# Side-chain replacements in a minibinder against mycothiol acetyltransferase

The target is the N-acetyltransferase domain of mycothiol acetyltransferase from Actinosynnema mirum.

Target sequence: VALRSFEPGRDEDAVVRVNARAFSWHPEQGAMTADDVRLKEAEDWFDADGFLLAVDGADRLLGFHWTKRHDESMGEVYVVGVDPDAQGGGLGKALTLAGLVHLKSTGLRDVHLYVESDNSPAVRVYTRLGFSRWKADVQYAL

Starting binder sequence: QIIELPEISESELSEEEREYIRRVLDAEDSDEDDAAMQINPGFAAELAEAAGLGGRRRRPRARPVLLLTFSRAIAEALRRQLQRLQ

The two are predicted to dock like this:
């Protein structure tokens, strides 16, 4: 397993495929298209070096961690997906740590992520990595 | 290009940094943990908004979780985790 950064114009289809497989249960995320990715590539915060890919010896994509920078001090664990055939070995932890390493290297002080209030498994695994509750707000999107 | 991690000597790690690495690496790796690391609620909301699917069917978005860690501890934890994946 090796880590490399996302290359615009090259990696969109592989990311879309892994995302569709990893999020097959999720109606919005699982339907992400290459055009959805390209739209984000055009945004000011987009940083290909902060879009980490885990690949095998044939450069086949196994999982990814897409980070987002909000401002001079705050970043985000934006999307993490692991191909179902690559789960079970701790690849999600490695990808998450890789994105955190990147965000720290750019001078950010803080990193956050959004998690559904009922997603106890995610809260558990991210707490093990050092995340802690910051706010106790309930936000509704539309 | 292949991501190369900074090399950190044992003498550069504080006890707090060693404890962080220990906690991260002592956690058992499993299919369920890899699936639990999958996170997307901010991006999924953006996709739904772009498609015009806003409205009352949205689940409440959870509170942000804030991480403050030493950069040396994270890089070494990553390096060791990648070795375990071999």
């Amino acid at each position: 397993v090796a880590l490399r950064s996302f290359e615009p114009g090259r990696d969109e289809d592989a990311v879309v495929r892994v995302n569709a497989r990893a999020f097959s249960w999720h109606p919005e995320q699982g339907a992400m298209t290459a055009d959805d990715v390209r739209l984000k590539e055009a945004e000011d915060w987009f940083d290909a070096d902060g879009f980490l890919l885990a690949v095998d010896g044939a450069d086949r994509l196994l999982g990814f961690h897409w980070t987002k920078r909000h401002d001079e001090s705050m970043g985000e664990v934006y999307v993490v997906g692991v191909d179902p055939d690559a789960q079970g070995g701790g690849l999600g932890k490695a990808l998450t740590l890789a994105g955190l390493v990147h965000l720290k290297s750019t001078g950010l002080r803080d990193v956050h992520l959004y998690v559904e209030s009922d997603n106890s498994p995610a809260v558990r695994v991210y707490t093990r990595l050092g995340f802690s509750r910051w706010k106790a707000d309930v936000q509704y999107a539309l | 290009q292949i991501i190369e991690l900074p090399e950190i000597s044992e003498s550069e790690l504080s006890e707090e940094e060693r404890e962080y690495i220990r906690r991260v690496l002592d956690a058992e790796d499993s299919d369920e943990d890899d699936a639990a690391m999958q996170i997307n609620p901010g991006f999924a909301a953006e996709l739904a908004e772009a498609a015009g699917l806003g409205g009352r069917r949205r689940r409440p978005r959870a509170r942000p979780v804030l991480l403050l860690t030493f950069s040396r501890a994270i890089a070494e934890a990553l390096r060791r985790q990648l070795q375990r994946l071999q």

All structures and binding outcomes here are computed predictions, not measurements.

## The strand and the contacts around the target's glycine-rich loop

The first variant changes binder Asp31 to Glu and Pro64 to Leu, and is predicted to stabilize the complex greatly. Pro64 only grazes the target, whereas Leu64 forms a backbone hydrogen bond with target Val115 and lies against Ser117 and Arg133. Binder Glu31 loses a hydrogen bond to target Gly88 but reaches Gln87. Leucine has the backbone NH that proline lacks and may suit strand pairing better, although neither replacement is tested alone. This variant becomes the parent, the design on which further replacements are made.

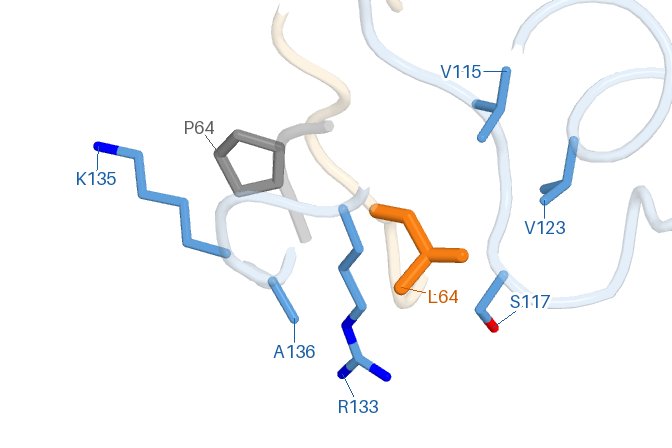
Pro64 to Leu, with the old binder overlaid on the new pose, shows the old side chain in gray, the new in orange and target residues including Val115, Ser117 and Arg133 in blue. Only one of the repeated predictions is pictured each time, with dashes for its possible hydrogen bonds; the text counts only contacts that most of the models share.

Changing Asp29 to Glu and Glu31 to Pro is predicted to be tolerated without gain, so the parent stays. Binder Glu29 keeps the salt bridge to target Lys93, and Pro31 still rests against target Gln87 and Gly88.

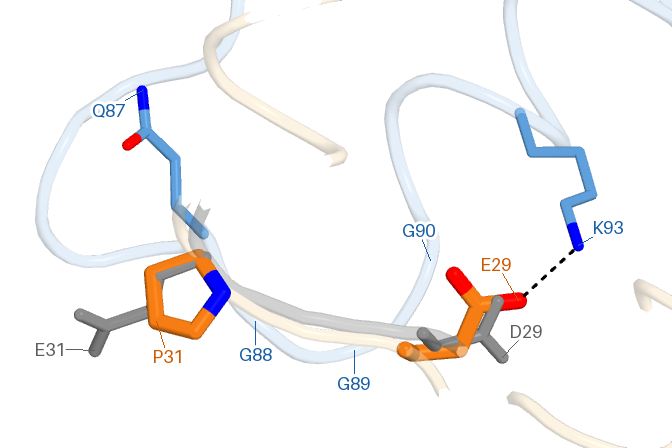
Asp29 to Glu and Glu31 to Pro appear beside target Gln87 through Gly90 and Lys93.

Asp29 to Tyr with Leu78 to Tyr is predicted to destabilize the complex and is dropped. Binder Tyr29 cannot form the salt bridge to target Lys93, while Tyr78 leaves target Ala94, Ala98 and Val101 for Leu100 and Leu129. Either lost charge or added bulk could be responsible.

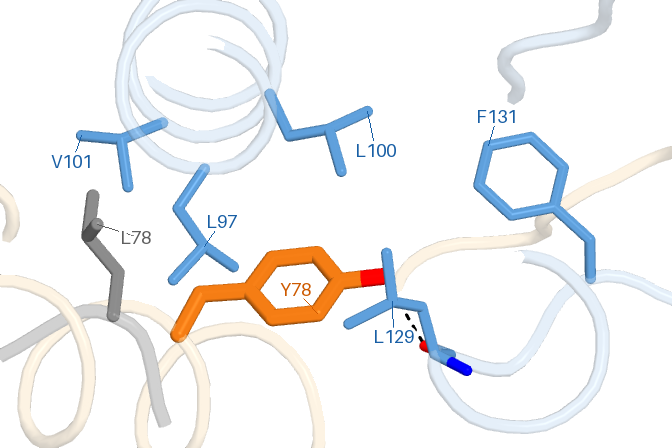
Leu78 to Tyr is overlaid on the new pose near target Leu97, Leu100 and Leu129.

For Leu67 to Pro with Gln81 to Arg, the predicted effect is neutral, and the parent is retained. Binder Pro67 loses a backbone hydrogen bond to target Ser132, and Arg81 loses a bond to target Gly90 while bringing positive charge near Lys93. The contacts do not explain why these changes are tolerated.

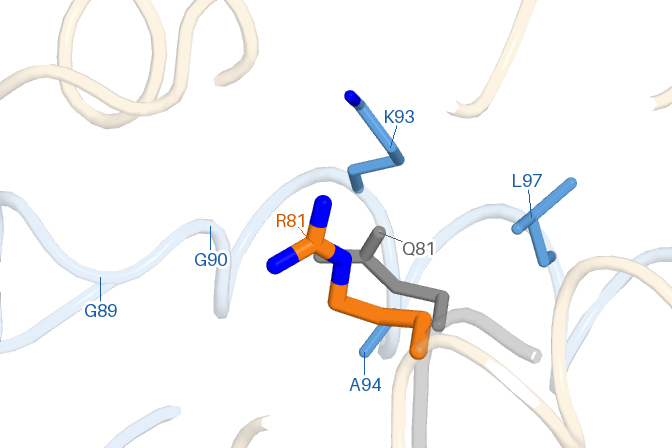
Gln81 to Arg is shown with target Gly90, Lys93 and Ala94.

Replacing both Thr69 and Leu78, as Thr69 to Lys and Leu78 to Ala, is predicted to be advantageous and gives the next parent. In the binder's loop, Lys69 gives up a hydrogen bond to target Asp110; in its last helix, Ala78 touches only target Leu97. Elsewhere, binder Asn40 gains a hydrogen bond to target His26. A smaller residue at 78 may let the helix settle more comfortably, but the two replacements cannot be separated.

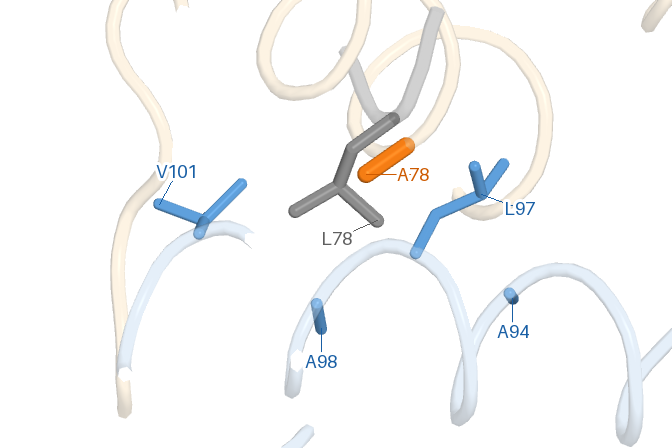
Leu78 to Ala faces target Ala94, Leu97, Ala98 and Val101.

Ala62 to Leu, in the binder's strand, leaves predicted stability about the same and is not adopted. The backbone bond to target Val115 persists, and the added contact with Val115 and Ser117 appears to contribute little.

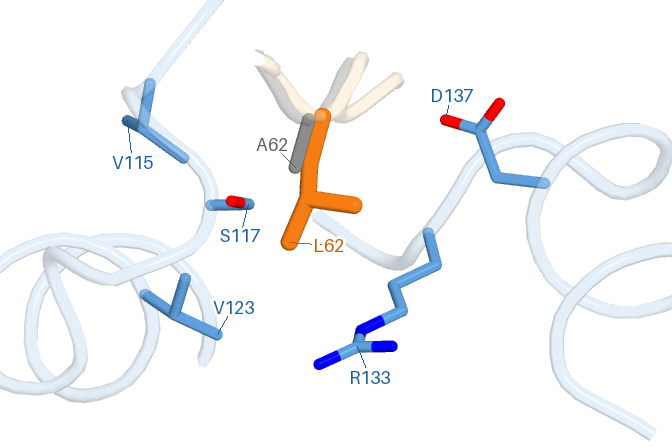
Ala62 to Leu is drawn with target Val115, Ser117 and Arg133.

## The central segment and the chain ends

Pro41 to Asp, in the binder's third helix, is predicted to stabilize the complex and is carried into the parent. Both residues contact target Tyr114 and Val115, so the local contacts offer no clear explanation. Binder Gln1 gains a backbone bond to target Ser5, which may reflect a wider adjustment.

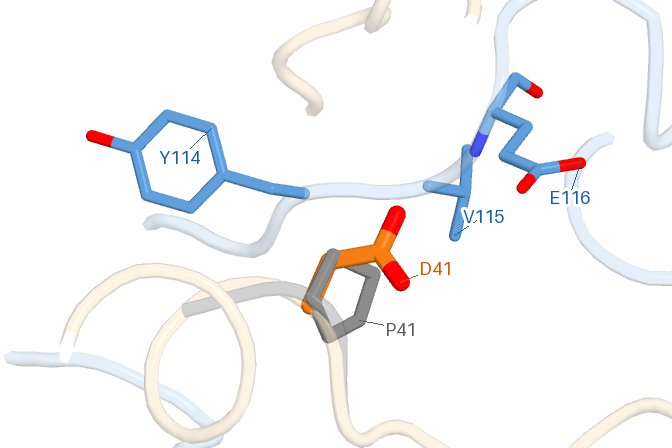
Pro41 to Asp sits beside target Tyr114, Val115 and Glu116.

The pair Asp34 to Glu and Asn40 to Pro is predicted to be damaging and is set aside. Binder Glu34 retains the hydrogen bonds to the target backbone from Gly88 through Gly92, but the pose shifts, and Pro40 loses the bond to target His26. The longer acid may displace the binder in reaching the same site, or proline may constrain its loop.

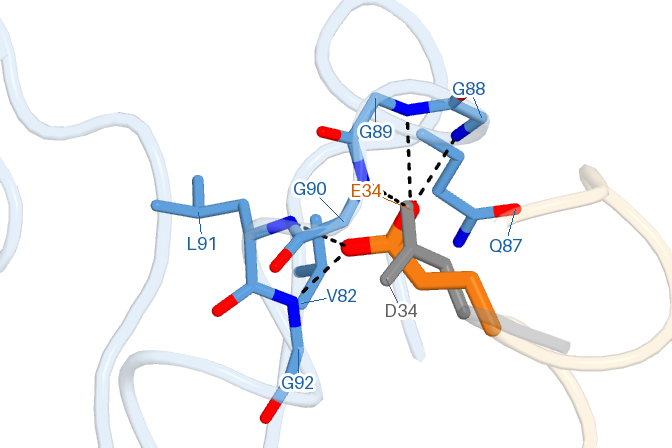
Asp34 to Glu is shown against target Gln87 through Gly92.

Gln1 to Trp with Ala75 to Val is predicted to destabilize the complex, leaving the parent in place. Binder Trp1 touches target Ser5 without the former backbone bond, while Val75 keeps the contact with target Val101. Backbone pairing also rearranges at target Val115 and Ser117, which may add to the cost.

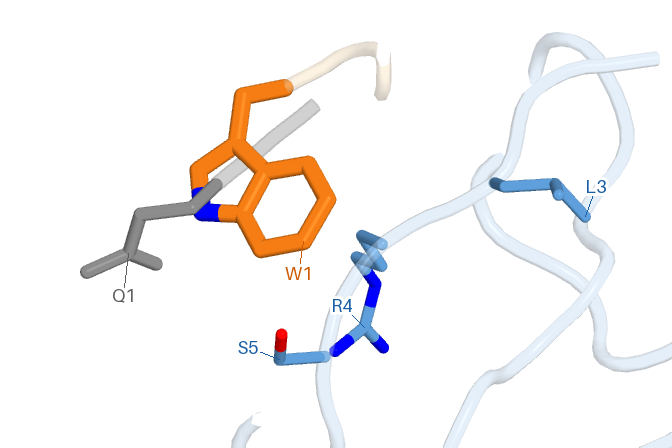
Gln1 to Trp lies next to target Leu3, Arg4 and Ser5.

On its own, Gln38 to Arg is predicted to be damaging and is rejected. Binder Gln38 fits against target Phe23 and Gly81 and hydrogen bonds to the Val82 backbone. Arginine makes only glancing contact, and neighboring binder Ile39 loses its backbone bond to target Val80. The longer, charged side chain probably fits this site poorly.

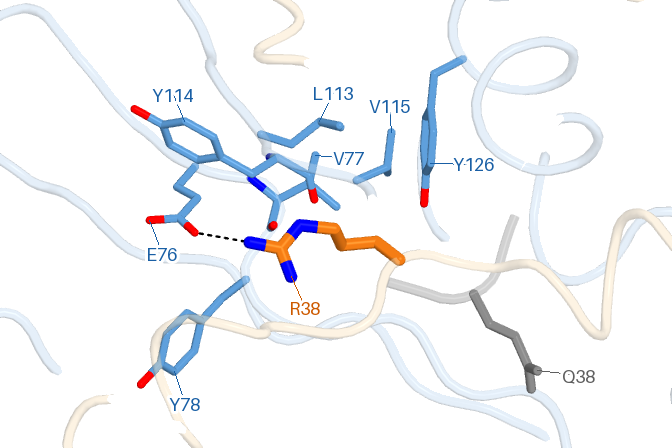
Gln38 to Arg is drawn with target residues including Glu76, Tyr78, Tyr114 and Tyr126.

A variant combining Asp34 to Tyr and Asn40 to Ser is predicted to destabilize the complex and is not kept. Binder Tyr34 makes no lasting contact, and Ser40 moves to target Glu76 and Tyr78. Binder Asp33 takes over some bonds to the target's glycine-rich loop, suggesting that the backbone NH groups there favor a carboxylate.

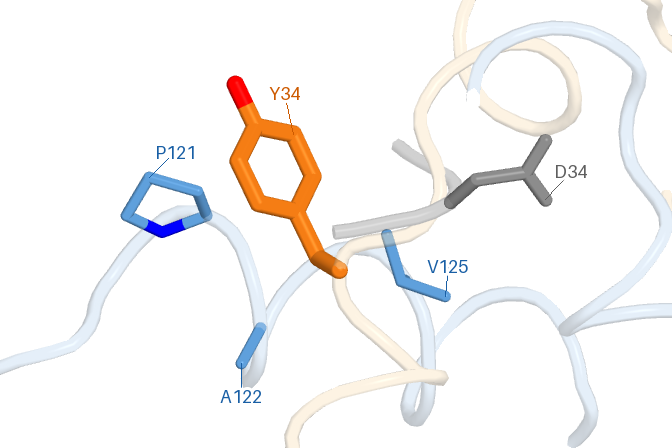
Asp34 to Tyr is overlaid on the new pose with target Pro121, Ala122 and Val125.

At the binder's C terminus, Gln86 to Val is predicted to be damaging, so glutamine stays. Valine loses the hydrogen bond to the backbone of target Val1, suggesting that a polar residue helps hold this end. More distant backbone bonds to target Ser5, Val115 and Ser117 also disappear.

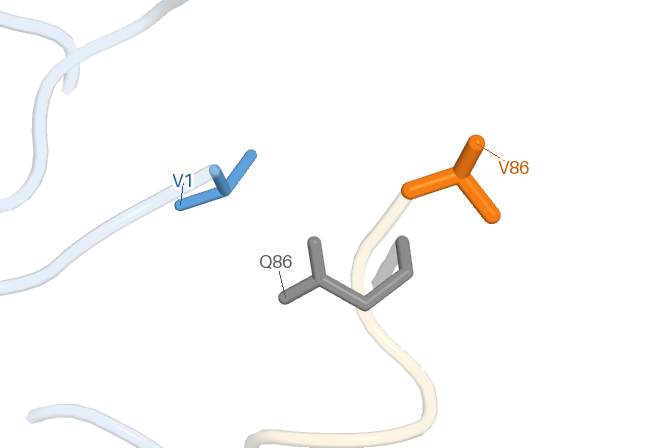
Gln86 to Val appears beside target Val1.

Together, Asp33 to Leu and Leu47 to Arg are predicted to destabilize the complex, and neither is retained. Binder Leu33 forfeits the salt bridge to target Arg128, while Arg47 turns a simple contact with target Asp36 into a salt bridge. The new charge pair apparently does not offset the losses, which include binder Gln38's bond to target Val82.

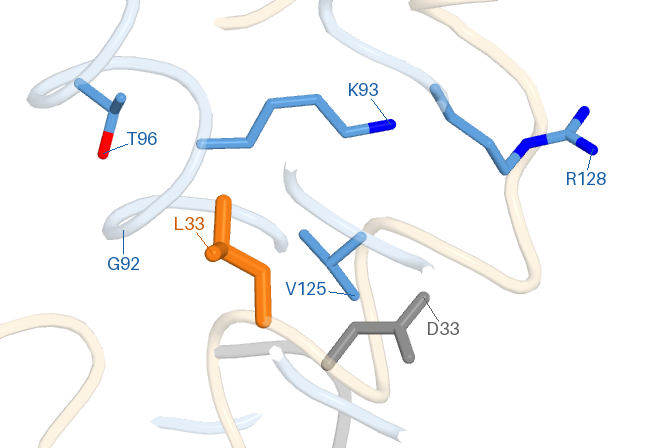
Asp33 to Leu is shown with target Lys93, Val125 and Arg128.

## The strand, flanking helices and loops

Leu67 to Asn is predicted to be damaging and is discarded. Binder Leu67 hardly meets the target in this parent, whereas asparagine hydrogen bonds to target His112 and Ser132. However, binder Pro60 and Ala62 lose their backbone bonds to target Ser117 and Val115, so engaging one end of the strand may loosen the other.

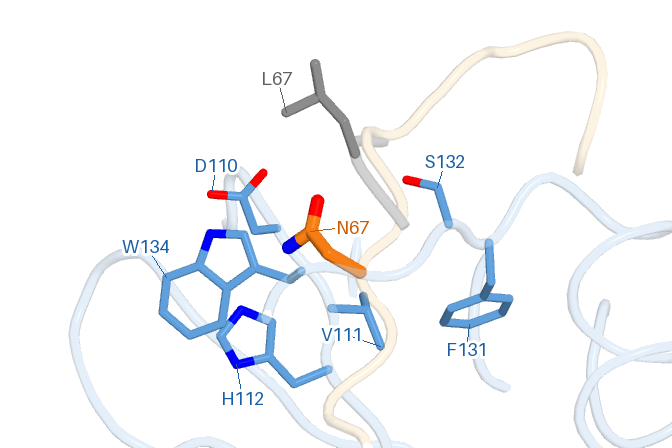
Leu67 to Asn is overlaid on the new pose near target His112, Ser132 and Trp134.

With Val24 to Leu and Ala77 to Tyr, the complex is predicted to be strongly destabilized, and the parent stands. Binder Leu24 loses valine's hold on target Lys93, while Tyr77 engages that lysine and Leu97 from a position that previously made little contact. Two larger residues near the same target helix may crowd it.

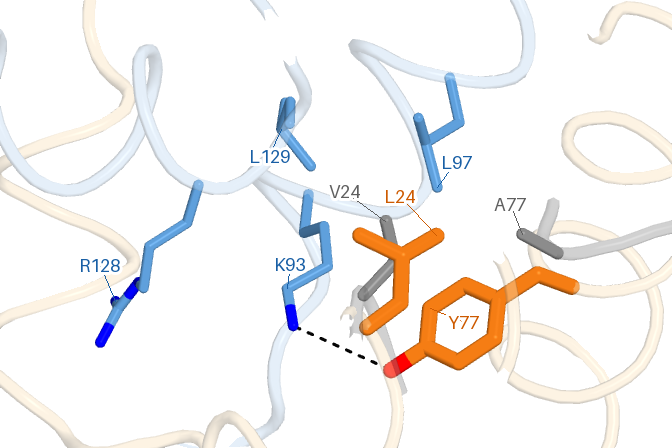
Val24 to Leu and Ala77 to Tyr are drawn with target Lys93, Leu97, Arg128 and Leu129.

Ala27 to Tyr with Arg63 to His is predicted to be tolerated, but does not displace the parent. Binder Tyr27 adds a hydrogen bond to target Lys93. His63 loses one to target Tyr114 yet preserves the other contacts with target His112, Tyr114 and Trp134, which may be enough to hold the strand.

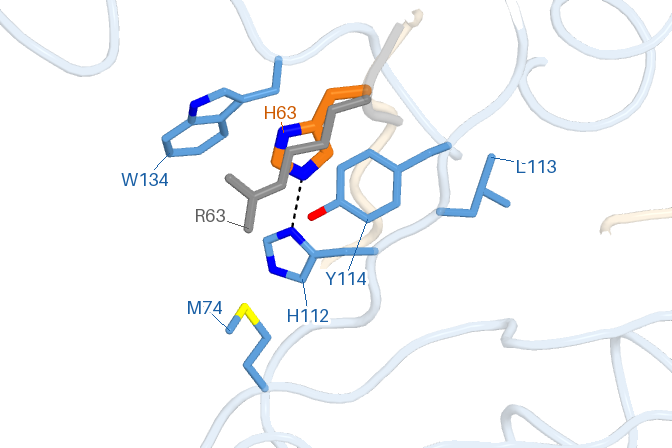
Arg63 to His lies among target His112, Tyr114 and Trp134.

Pairing Ile2 to Val with Gln86 to Val is predicted to be damaging, and the parent is unchanged. Either residue at binder position 2 only brushes the target, and the bond to target Val1 is again lost. Given its effect alone, Gln86 to Val could account for the result.

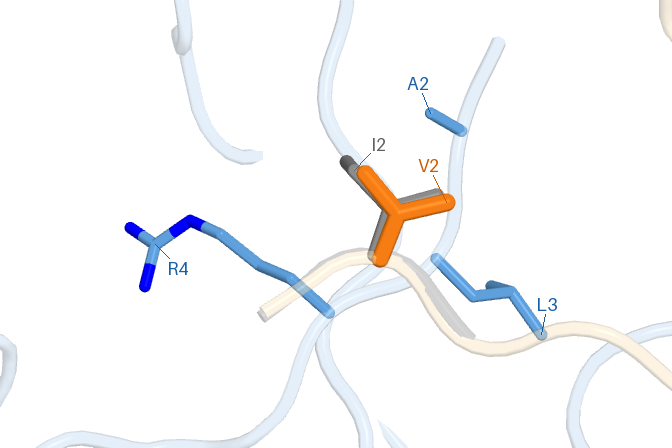
Ile2 to Val is shown beside target Ala2, Leu3 and Arg4.

In the binder's last helix, Gln81 to Thr with Arg84 to Gln is predicted to destabilize the complex severely and is dropped. Gln84 removes a positive charge near target Lys93, but Thr81 loses hydrogen bonds to target Gly89 and Lys93, and the binder's N terminus loses its backbone pairing. Since arginine at 81 is tolerated in an earlier pair, threonine's short, branched shape may be the difficulty, though position 84 could also matter.

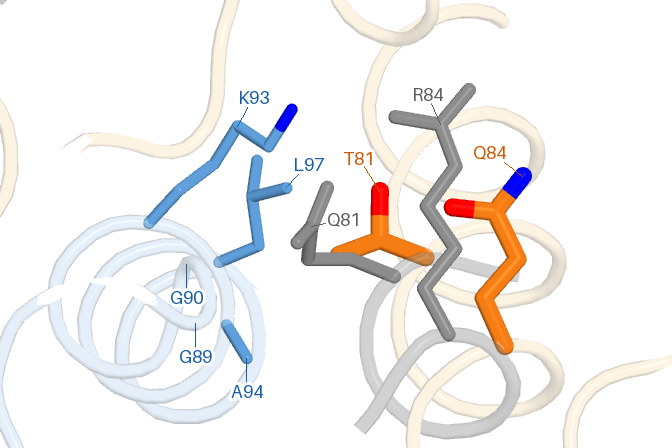
Gln81 to Thr and Arg84 to Gln appear with target Gly89, Lys93 and Ala94.

Ile3 to Asp with Gln38 to Trp is predicted to be highly damaging and is not adopted. Binder Asp3 loses isoleucine's backbone bond to target Leu3 and its packing against Leu3 and Arg4. Binder Trp38 leaves the glutamine site for target Val80 and Tyr126. Disrupting either anchor could contribute.

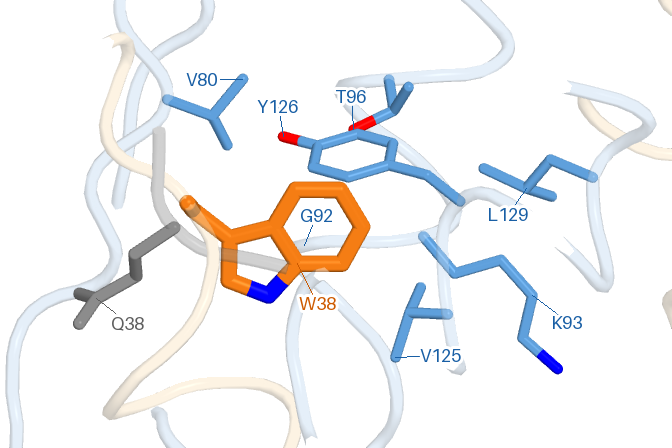
Gln38 to Trp is drawn with target residues including Val80, Val125 and Tyr126.

## The whole interface

The best design carries Asp31 to Glu, Pro41 to Asp, Pro64 to Leu, Thr69 to Lys and Leu78 to Ala. It is predicted to form a far more stable complex than the starting binder, and its interface is modelled with confidence.

Final binder sequence: QIIELPEISESELSEEEREYIRRVLDAEDSEEDDAAMQINDGFAAELAEAAGLGGRRRRPRARLVLLLKFSRAIAEAARRQLQRLQ

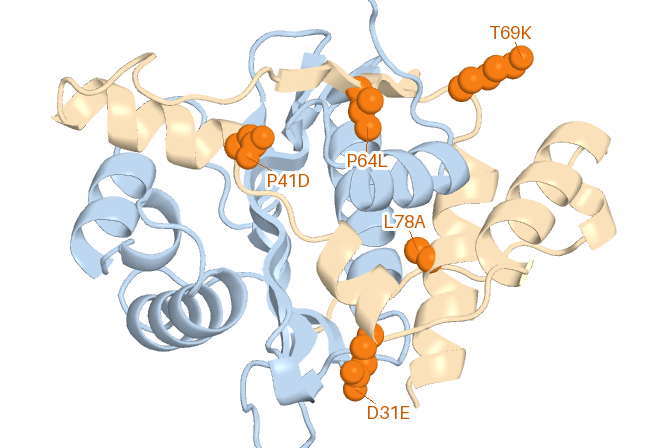
The final complex shows the target in pale blue and the binder in pale orange, with side chains that differ from the start as orange spheres.

The predictions favor a central binder segment with a short acid at 34 for the target's glycine-rich loop and glutamine at 38 for the Val82 backbone. Binder Asn40 bonds to target His26, and aspartate is preferred to proline at 41. Acids at binder positions 29 and 33 pair with target Lys93 and Arg128. Binder Met37, Ile39 and Phe43 supply hydrophobic packing, and Glu46 bridges target Lys40 and Lys68, although these binder positions are never varied.

Around this center, the predictions favor backbone pairing along the binder's strand, with leucine at 64, and chain ends held by hydrophobic Ile3 and polar Gln86. They also favor compact side chains at binder positions 24, 77 and 78 and a long polar one at 81, though most of these preferences rest on paired replacements. They argue against bulky residues at 34 and 38, removal of the acidic anchors, and new local contacts that come at the expense of backbone pairing elsewhere.